# Fitting an antibody to a charged patch on a cation transport ATPase

A surface crowded with lysine, arginine, aspartate and glutamate is awkward to bind. Water already satisfies these side chains, so a binder that covers them must offer good partners in return. Our target, a sequence from a cation transport ATPase of Halobacteroides halobius, presents such a surface across helices and loops.

Target: MINSCLGGVKLETANFKVKGITSPQAKSSIESALNKLEGVSQAKFNLKQERQGQVNVKFDKQKTKLKDLKTEVRATGYEVS

Starting antibody Fv: VH: EVKLVESGGGLVAPGGSLKLSCAASGFTVRNQDLSWVRQTPEKRLEWVAYIKGNGDSTYYPDTVKGRFTISRDNAKNTLYLQMSSLKSEDTAIYYCIRTNLNSSYWGQGTTLTVSS VL: DVLMTQTPLSLPVSLGDQASISCRSSQTIDLDDDDSDFEWYLQKPGQSPKLLIYRVSNRYSGVPDRFSGSGSGTDFTLKISRVEAEDLGVYYCFQSSKDQGTFGGGTKLEIK

Predicted complex (target, then binder):
């Protein structure tokens, strides 16, 4: 078989915090913005306490980088360090 | 639509100072990674300032470090480049840039001429 | 400081030719490093520069598939399989690392 599950794409997983959550729309906004990006295979947001949440994202480092994923979440209006 | 408009360029004597402005529309400058890049008369491109979206950390190449300061005003939705101790080699078109998500938005540029 | 050396400085072509532009970095560029990146820009006459290729080999939105980027380590190449009139202008490579960045000196693509 030409393309095994590891031979064709290098996926990396990252987790990062998001703060300033004041809207129930935060989950859909963040997930939609990230899942549209080239190289993102899965992005999930989980709300925590005190207006904070966490993003878990799987991505291809040949197409994007974590710095850019964080910048996209900031563009939806939330804080990411 | 994302738009960046630079202003404040002009003619300055060596050793002088000038502050460039970049008015942003279609996005807020808060939390954005923003840069200034200049193009010399010889058509060389040089990055000259960067401000990170997560705080106020700023970065400069050695050619302008200590003379140039990038800043933003979130209330005015404007990016600035304060330049001092200007030299003839600072003569260039200065572009304001938003680069994120493998995209880049460049303004039209504003021209600085440093001449005796 | 990272030096980016771009060759050739001028590339005269006939329409329909293949064109190849080289960029060499004084330091290794590793995309596994989150702070590292490599891009190609095109500046058409009378315009500001526009992103063409990001992360070595990915075409930006709206860029025709006749453009391809490749390379690793210190050697990078932009190819145009069939040059069209709208491709004329100056091409720049750009590396970024550690919140710093450097452009190559440019390659002017022009008609013979």
């Amino acid at each position: 078989m030409i393309n095994s599950c590891l031979g064709g794409v290098k996926l990396e997983t990252a987790n990062f915090k998001v703060k300033g959550i004041t809207s129930p729309q935060a989950k859909s906004s963040i997930e939609s913005a990230l899942n549209k990006l080239e190289g993102v295979s899965q992005a999930k947001f989980n709300l925590k306490q005190e207006r904070q949440g966490q993003v878990n994202v799987k991505f291809d480092k040949q197409k994007t980088k974590l710095k850019d994923l964080k910048t996209e979440v900031r563009a939806t209006g939330y804080e990411v360090s | 639509e994302v738009k960046l408009v630079e202003s404040g360029g002009g003619l300055v004597a060596p050793g002088g100072s000038l502050k460039l402005s970049c008015a942003a529309s279609g996005f807020t400058v808060r939390n954005q990674d923003l840069s200034w890049v200049r193009q010399t008369p010889e058509k060389r491109l040089e990055w000259v300032a960067y401000i990170k979206g997560n705080g106020d950390s700023t970065y400069y190449p050695d050619t302008v470090k200590g003379r140039f300061t990038i800043s933003r005003d979130n209330a005015k939705n404007t990016l600035y480049l304060q330049m001092s101790s200007l030299k003839s080699e600072d003569t260039a078109i200065y572009y304001c840039i938003r680069t994120n998500l493998n995209s880049s938005y460049w303004g039209q540029g504003t021209t600085l001429t440093v001449s005796s | 400081d990272v030096l980016m050396t771009q060759t050739p400085l001028s590339l005269p072509v006939s329409l329909g030719d293949q064109a190849s532009i080289s960029c060499r970095s004084s330091q290794t560029i590793d995309l596994d490093d989150d702070d590292s990146d490599f891009e190609w820009y095109l500046q058409k006459p009378g315009q500001s520069p526009k992103l063409l290729i990001y992360r070595v080999s990915n075409r930006y939105s709206g860029v025709p598939d006749r453009f391809s980027g490749s390379g690793s380590g210190t050697d990078f190449t932009l190819k145009i399989s069939r040059v069209e009139a709208e491709d004329l202008g100056v091409y720049y490579c750009f590396q970024s690392s550690k919140d710093q960045g450097t452009f190559g000196g440019g390659t002017k693509l022009e008609i013979k």

Residues are numbered sequentially along each chain, and antibody residues are labelled heavy or light. At the start, the heavy chain meets the target helix carrying Lys67, Asp68, Thr71 and Arg74, while the light chain mainly covers the target loop from Lys61 to Lys65.

A script picks the swaps, and each design is compared with the parent, the best design so far. Every structure and binding outcome here is computed, with none measured.

## Leucine in place of light Arg55

This swap is expected to reduce affinity. In CDR-L2, the arginine lies along the target's Gln62 to Lys65 and hydrogen-bonds to the backbone of Lys61 and Thr64. Leucine's side chain cannot make such bonds, and the complex has no reliable placement.

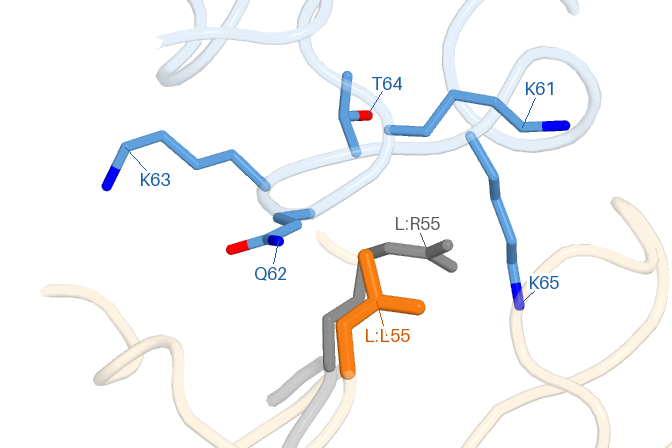
Leucine in place of light Arg55, overlaid on the parent's pose by target Lys61 to Lys65, with the old side chain gray, the new orange and the target blue. Only one of the repeated predictions is pictured each time, with dashes for its possible hydrogen bonds; the discussion ignores those that don't recur across predictions.

## Arginine in place of heavy Asn31, alanine in place of heavy Thr99, proline in place of heavy Leu101

Predicted affinity decreases. In the parent, heavy Asn31 rests on target Arg74 and heavy Leu101 on target Asp68, while heavy Thr99 has no lasting contact. Like charges might repel at Arg74, or proline might bend CDR-H3, but the uncertain model cannot distinguish these possibilities.

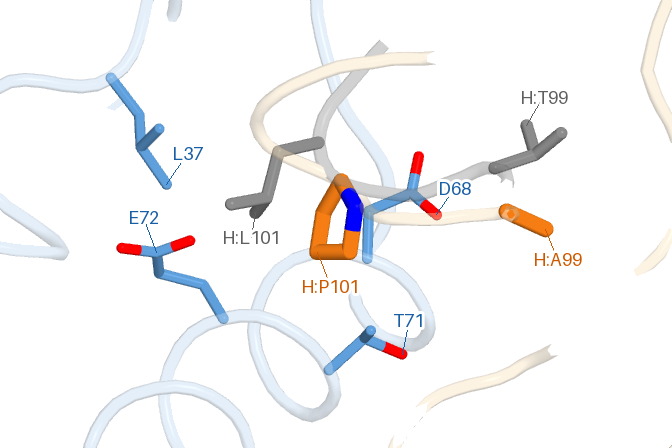
Heavy Pro101 and Ala99 overlaid on the parent's pose, near target Leu37, Asp68, Thr71 and Glu72.

## Valine in place of light Leu31

The shorter side chain is expected to hurt. This CDR-L1 leucine only grazes target Lys61, so its contacts do little to explain why the valine design fails to settle into a clear pose.

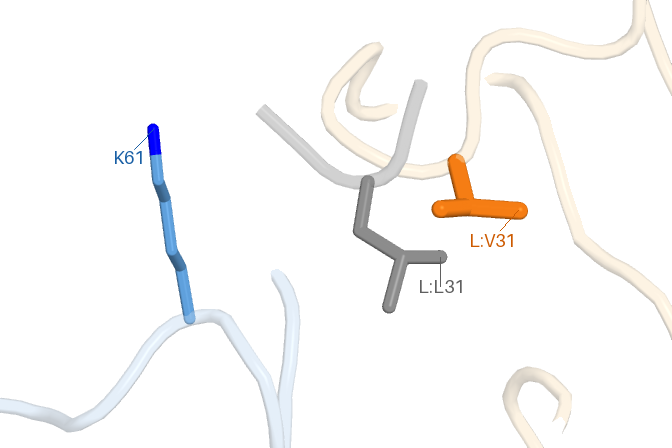
Valine in place of light Leu31, beside target Lys61.

## Tyrosine in place of heavy Asp33, serine in place of heavy Asn100, glutamate in place of light Asp32

This design is inferior by the score, and its binding mode is unresolved. Heavy Asp33 normally hydrogen-bonds to target Thr71, where heavy Asn100 also packs, and light Asp32 pairs with target Lys10. All change size together, so none can be singled out.

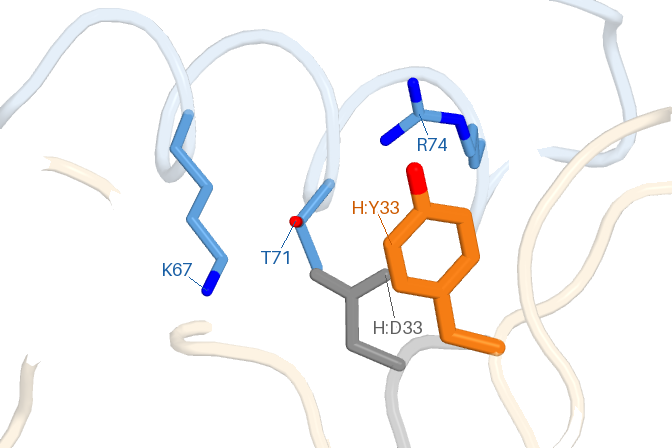
Tyrosine in place of heavy Asp33, with target Lys67, Thr71 and Arg74.

## Glutamine in place of light Asp32

Alone, this swap lowers predicted affinity. The aspartate forms a salt bridge with target Lys10, and its backbone bonds to target Lys61. Glutamine is neutral and longer; either difference could matter, and no dependable pose emerges to show which.

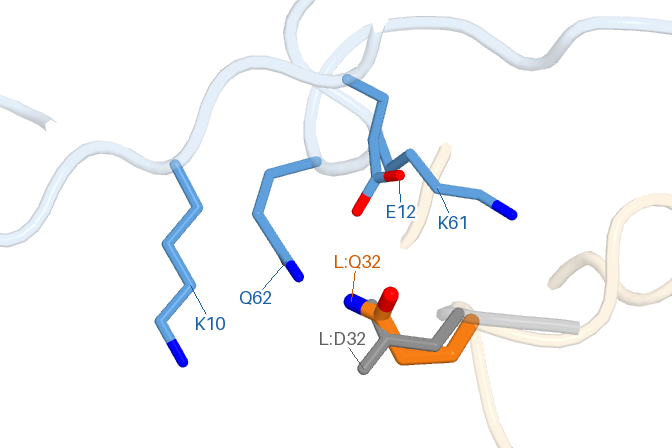
Glutamine in place of light Asp32, near target Lys10, Glu12, Lys61 and Gln62.

## Glutamate in place of light Arg55

Reversing the charge is expected to reduce affinity. An acid looks attractive beside target Lys65, yet the model cannot place this design with confidence. Like leucine, glutamate lacks arginine's hydrogen-bond donors, suggesting that bonding to the loop's backbone outweighs the nearby like charge.

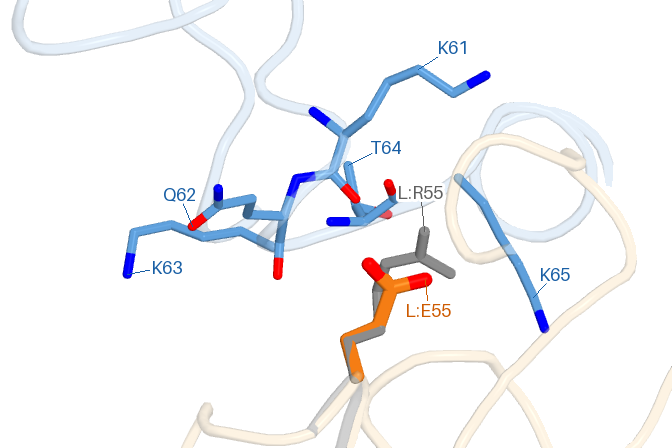
Glutamate in place of light Arg55, overlaid on the parent's pose by target Lys61 to Lys65.

## Threonine in place of heavy Asp33, valine in place of heavy Asn102, leucine in place of light Tyr54

Together, these are expected to hurt. Heavy Asn102 has no consistent contact, and light Tyr54 merely brushes target Glu38 and Lys63. Disturbing heavy Asp33's bond to target Thr71 is one possible cause, though the new arrangement is too uncertain to read.

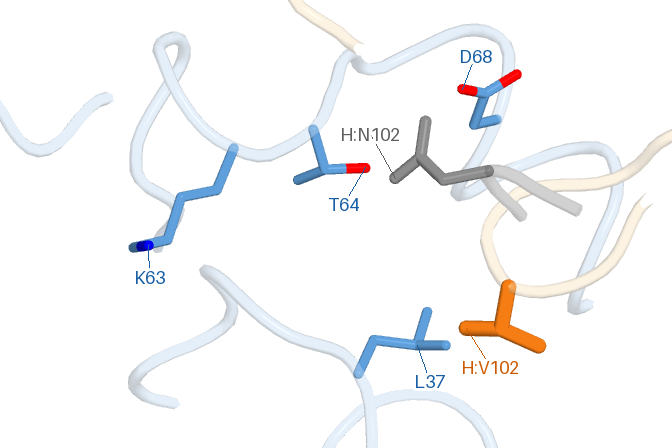
Heavy Val102 overlaid on the parent's pose, near target Leu37, Lys63, Thr64 and Asp68.

## Aspartate in place of light Tyr54

Predicted affinity falls, and no convincing pose remains. This framework tyrosine's faint contact with target Glu38 and Lys63 explains little, though the ring might support the neighboring CDR-L2.

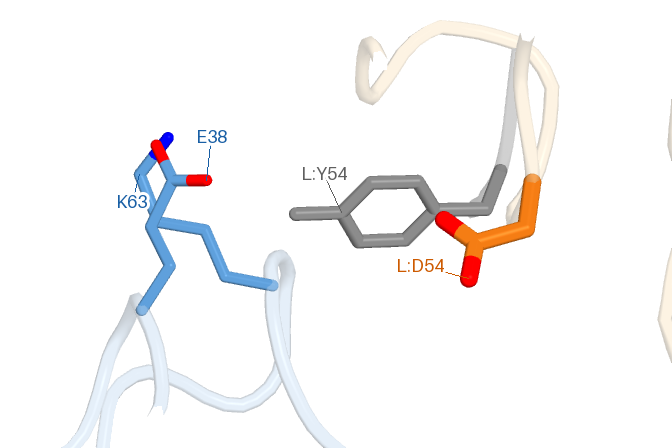
Aspartate in place of light Tyr54, with target Glu38 and Lys63.

## Leucine in place of heavy Asn31, arginine in place of heavy Asn100, phenylalanine in place of light Leu31

Predicted affinity increases sharply, and this design becomes the parent. Heavy Leu31 keeps the contact with target Arg74 and extends to Gly77 and Tyr78, plausibly offering them a better nonpolar surface. Heavy Arg100 trades packing on target Thr71 for a salt bridge with Glu72.

Light Phe31 still only skims target Lys61, while light Asp35 now rests against target Lys67. The heavy swaps offer the clearest explanation, but neither is tested alone.

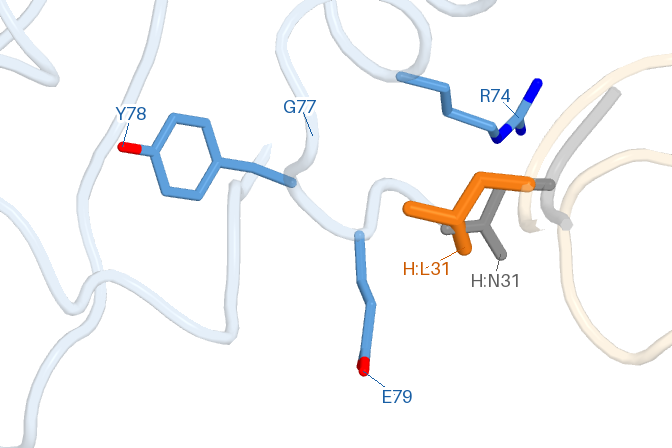
Leucine in place of heavy Asn31, with target Arg74, Gly77, Tyr78 and Glu79.

## Phenylalanine in place of heavy Tyr50, aspartate in place of heavy Gly53, valine in place of light Asp33

This combination is far inferior by the score, with no trustworthy pose. Phenylalanine lacks the hydroxyl that links heavy Tyr50 to target Lys67. Heavy Gly53 and light Asp33 hardly reach the target, but could influence the shape of their loops.

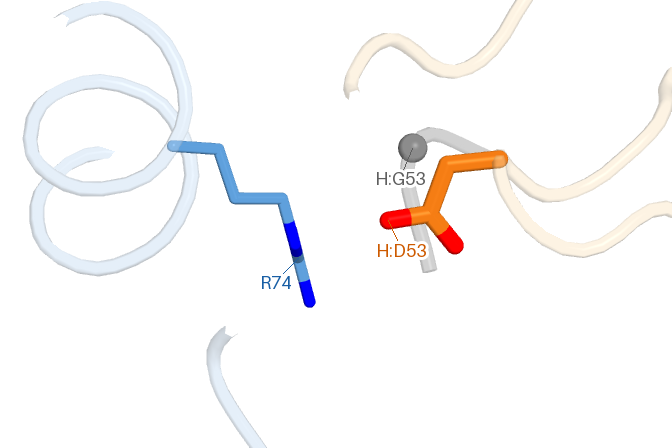
Aspartate in place of heavy Gly53, near target Arg74.

## Glutamate in place of light Asp34, valine in place of light Asp35, proline in place of light Asp37

These swaps are expected to hurt badly. The parent's CDR-L1 aspartates cover target Lys65 to Lys67, with a backbone bond from light Asp34 to Lys67 and a salt bridge from light Asp37 to Lys65. Lost charge and a reshaped loop are both plausible causes, as the docking becomes uncertain.

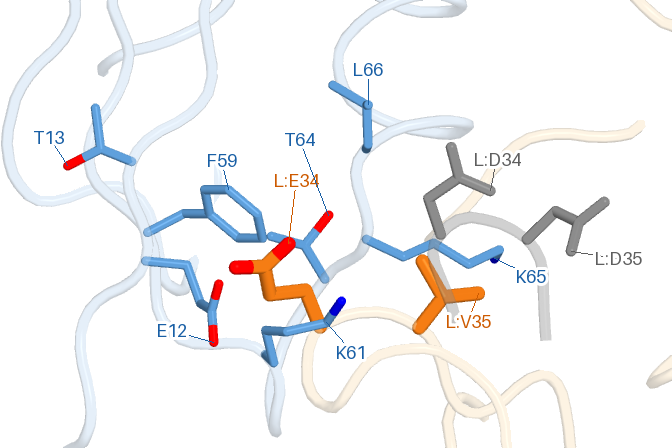
Light Glu34 and Val35 overlaid on the parent's pose, near target residues including Lys61, Thr64, Lys65 and Leu66.

## Methionine in place of heavy Gly53

This single swap causes a steep drop in predicted affinity and leaves the pose in doubt. The glycine scarcely meets target Arg74, so lost contact is an unlikely reason. CDR-H2 may need glycine's backbone freedom, or lack room for a side chain.

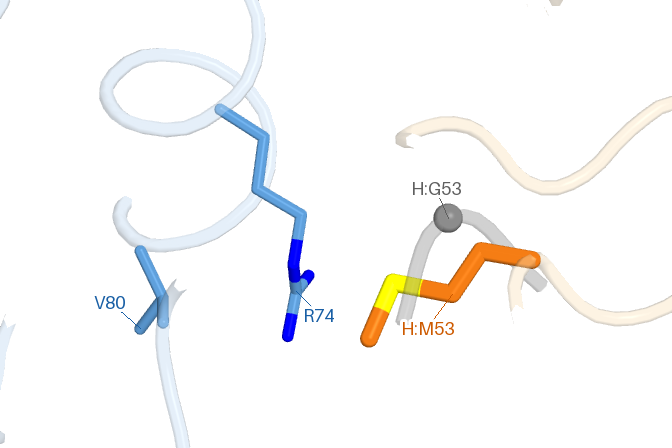
Methionine in place of heavy Gly53, near target Arg74 and Val80.

## Serine in place of heavy Gly53, phenylalanine in place of heavy Asn54, tryptophan in place of light Phe31

Affinity is expected to fall a long way. All the original residues sit at the fringe of the interface, and the enlarged set yields no firm placement. That fits a need for heavy Gly53, although the new rings could also be responsible.

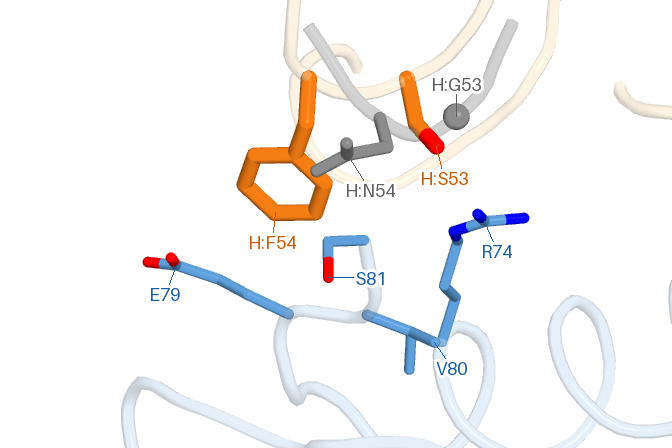
Heavy Phe54 and Ser53, with target Arg74, Glu79, Val80 and Ser81.

## Tyrosine in place of heavy Arg100, valine in place of heavy Leu101, arginine in place of light Ser36

Predicted affinity decreases. Heavy Tyr100 packs on target Thr71 and Ala75, but its link to Glu72 is now a hydrogen bond instead of a salt bridge. Heavy Val101 shifts toward target Thr71 and Glu72, and light Arg36 gains a backbone bond to target Lys65.

Meanwhile, heavy Asp33 and Tyr50 lose their bonds to target Thr71 and Lys67. The new contacts apparently do not repay these losses.

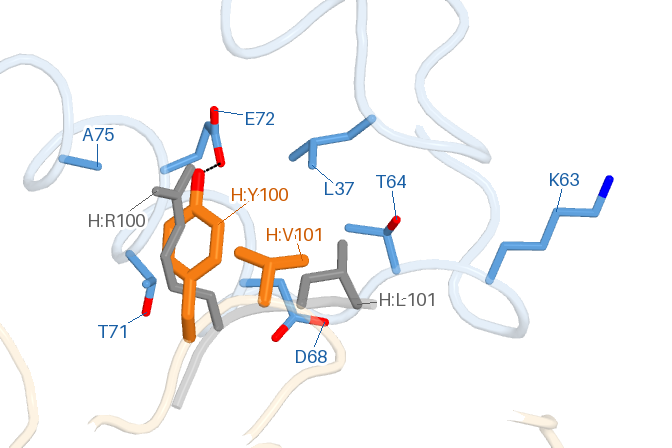
Heavy Val101 and Tyr100, with target residues including Leu37, Asp68, Thr71, Glu72 and Ala75.

## Asparagine in place of heavy Asp33, serine in place of heavy Thr99, glycine in place of light Arg55

The design is much inferior by the score. Heavy Asn33 preserves the bond to target Thr71, and heavy Ser99 gives up only a marginal touch. Light Gly55 loses arginine's whole hold on the target loop, a likely cause given the earlier swaps there. Heavy Tyr50 also releases target Lys67.

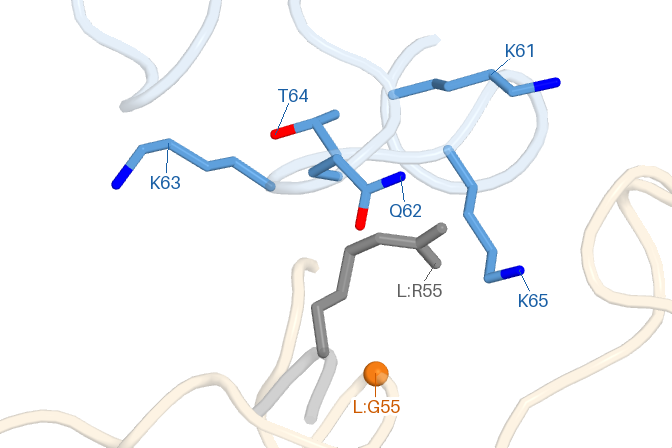
Glycine in place of light Arg55, beside target Lys61 to Lys65.

## Tyrosine in place of light Phe31, glutamate in place of light Asp33, threonine in place of light Asn58

A large loss of affinity is predicted. Light Tyr31 and Glu33 gain backbone bonds to target Lys65, suggesting that CDR-L1 shifts. Light Thr58 drops asparagine's bonds to target Gln62 and Lys63 with little packing in return, and light Arg55 leaves target Thr64. The blame cannot be apportioned.

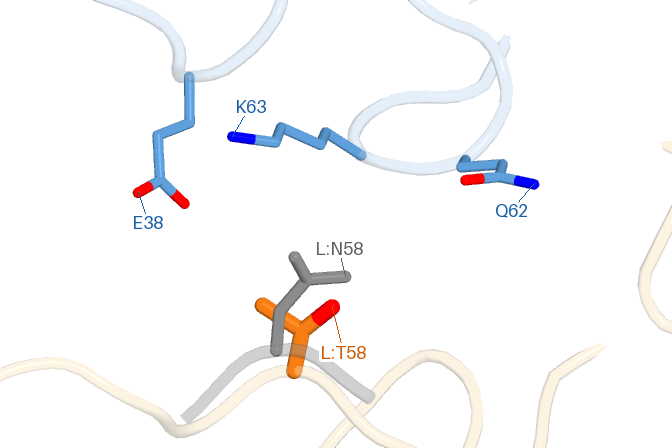
Threonine in place of light Asn58, with target Glu38, Gln62 and Lys63.

## Histidine in place of heavy Ser104

This swap is expected to enhance affinity and is carried forward. Neither residue makes steady contact with the target, so any effect is presumably indirect, perhaps through the shape of CDR-H3. Elsewhere, light Asn58 goes from bonding with target Lys63 to packing on it, which does not explain the gain.

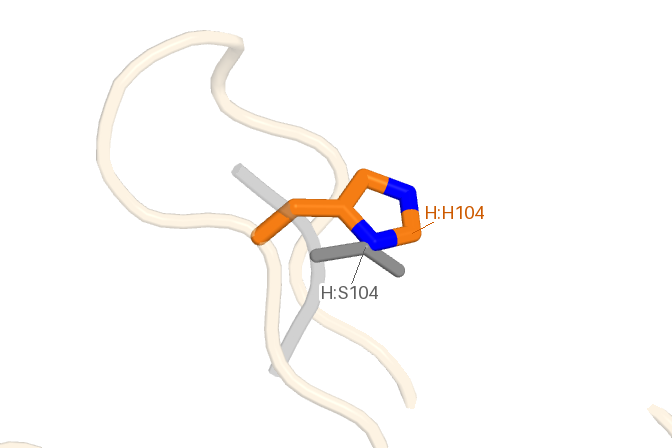
Histidine in place of heavy Ser104, with no target residue close enough to draw.

## Valine in place of light Asn58

Valine is expected to help, and it is kept. It gives up the bond to target Gln62's backbone but packs against Glu38 as well as Lys63. Their hydrocarbon stems may suit valine better than the similarly shaped but polar threonine, though that came with other swaps.

Across the interface, heavy Leu31 and Gln32 gain hydrogen bonds with target Arg74, and heavy Asn102 bonds to the backbone of target Ala33. The whole antibody may be seated better.

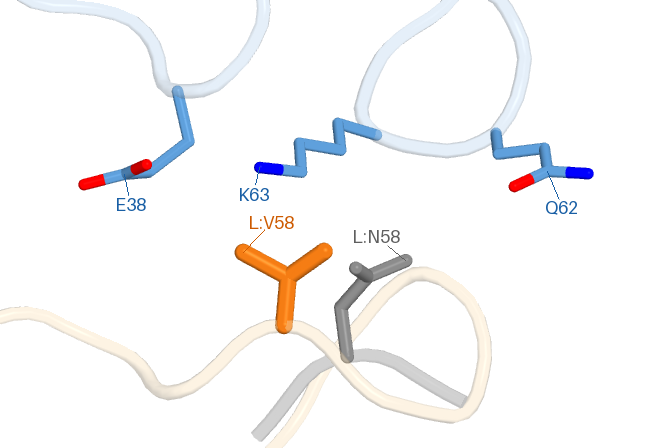
Valine in place of light Asn58, with target Glu38, Gln62 and Lys63.

## The resulting design

The best design overall carries heavy Leu31, Arg100 and His104 with light Phe31 and Val58. Its modelled interface is confident, and its predicted affinity is far above the start's.

Final sequence: VH: EVKLVESGGGLVAPGGSLKLSCAASGFTVRLQDLSWVRQTPEKRLEWVAYIKGNGDSTYYPDTVKGRFTISRDNAKNTLYLQMSSLKSEDTAIYYCIRTRLNSHYWGQGTTLTVSS VL: DVLMTQTPLSLPVSLGDQASISCRSSQTIDFDDDDSDFEWYLQKPGQSPKLLIYRVSVRYSGVPDRFSGSGSGTDFTLKISRVEAEDLGVYYCFQSSKDQGTFGGGTKLEIK

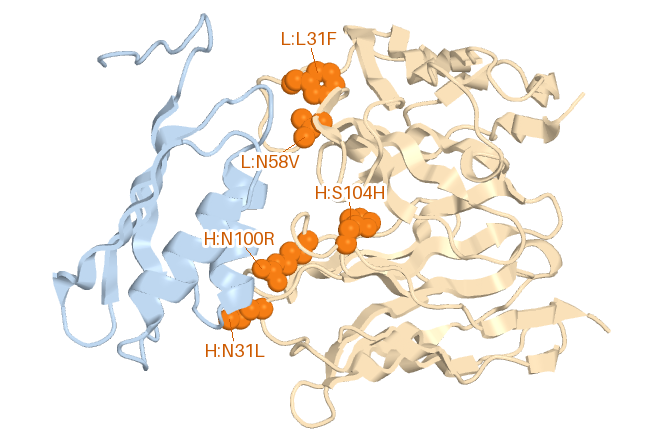
The final complex, with the target pale blue, the antibody pale orange and the changed side chains as orange spheres.

## What this target wants

Along the target's helix, the predictions favor matched polar partners: heavy Arg100 for Glu72, heavy Asp33 for Thr71 and Arg74, and heavy Tyr50 with light Asp99 for Lys67. At the lysine-rich loop, they favor an acidic CDR-L1, including Asp32, Asp34 and Asp37, and light Arg55 bonding to the backbone.

Nonpolar side chains appear to suit the edges, with heavy Leu31 against target Arg74, Gly77 and Tyr78, and light Val58 against target Glu38 and Lys63. Heavy His104 is favored without a direct contact. Only the valine and histidine gains are isolated by single swaps.

The predictions discourage replacing light Arg55, adding bulk at heavy Gly53, putting an acid at light Tyr54, or trading established polar bonds for extra packing.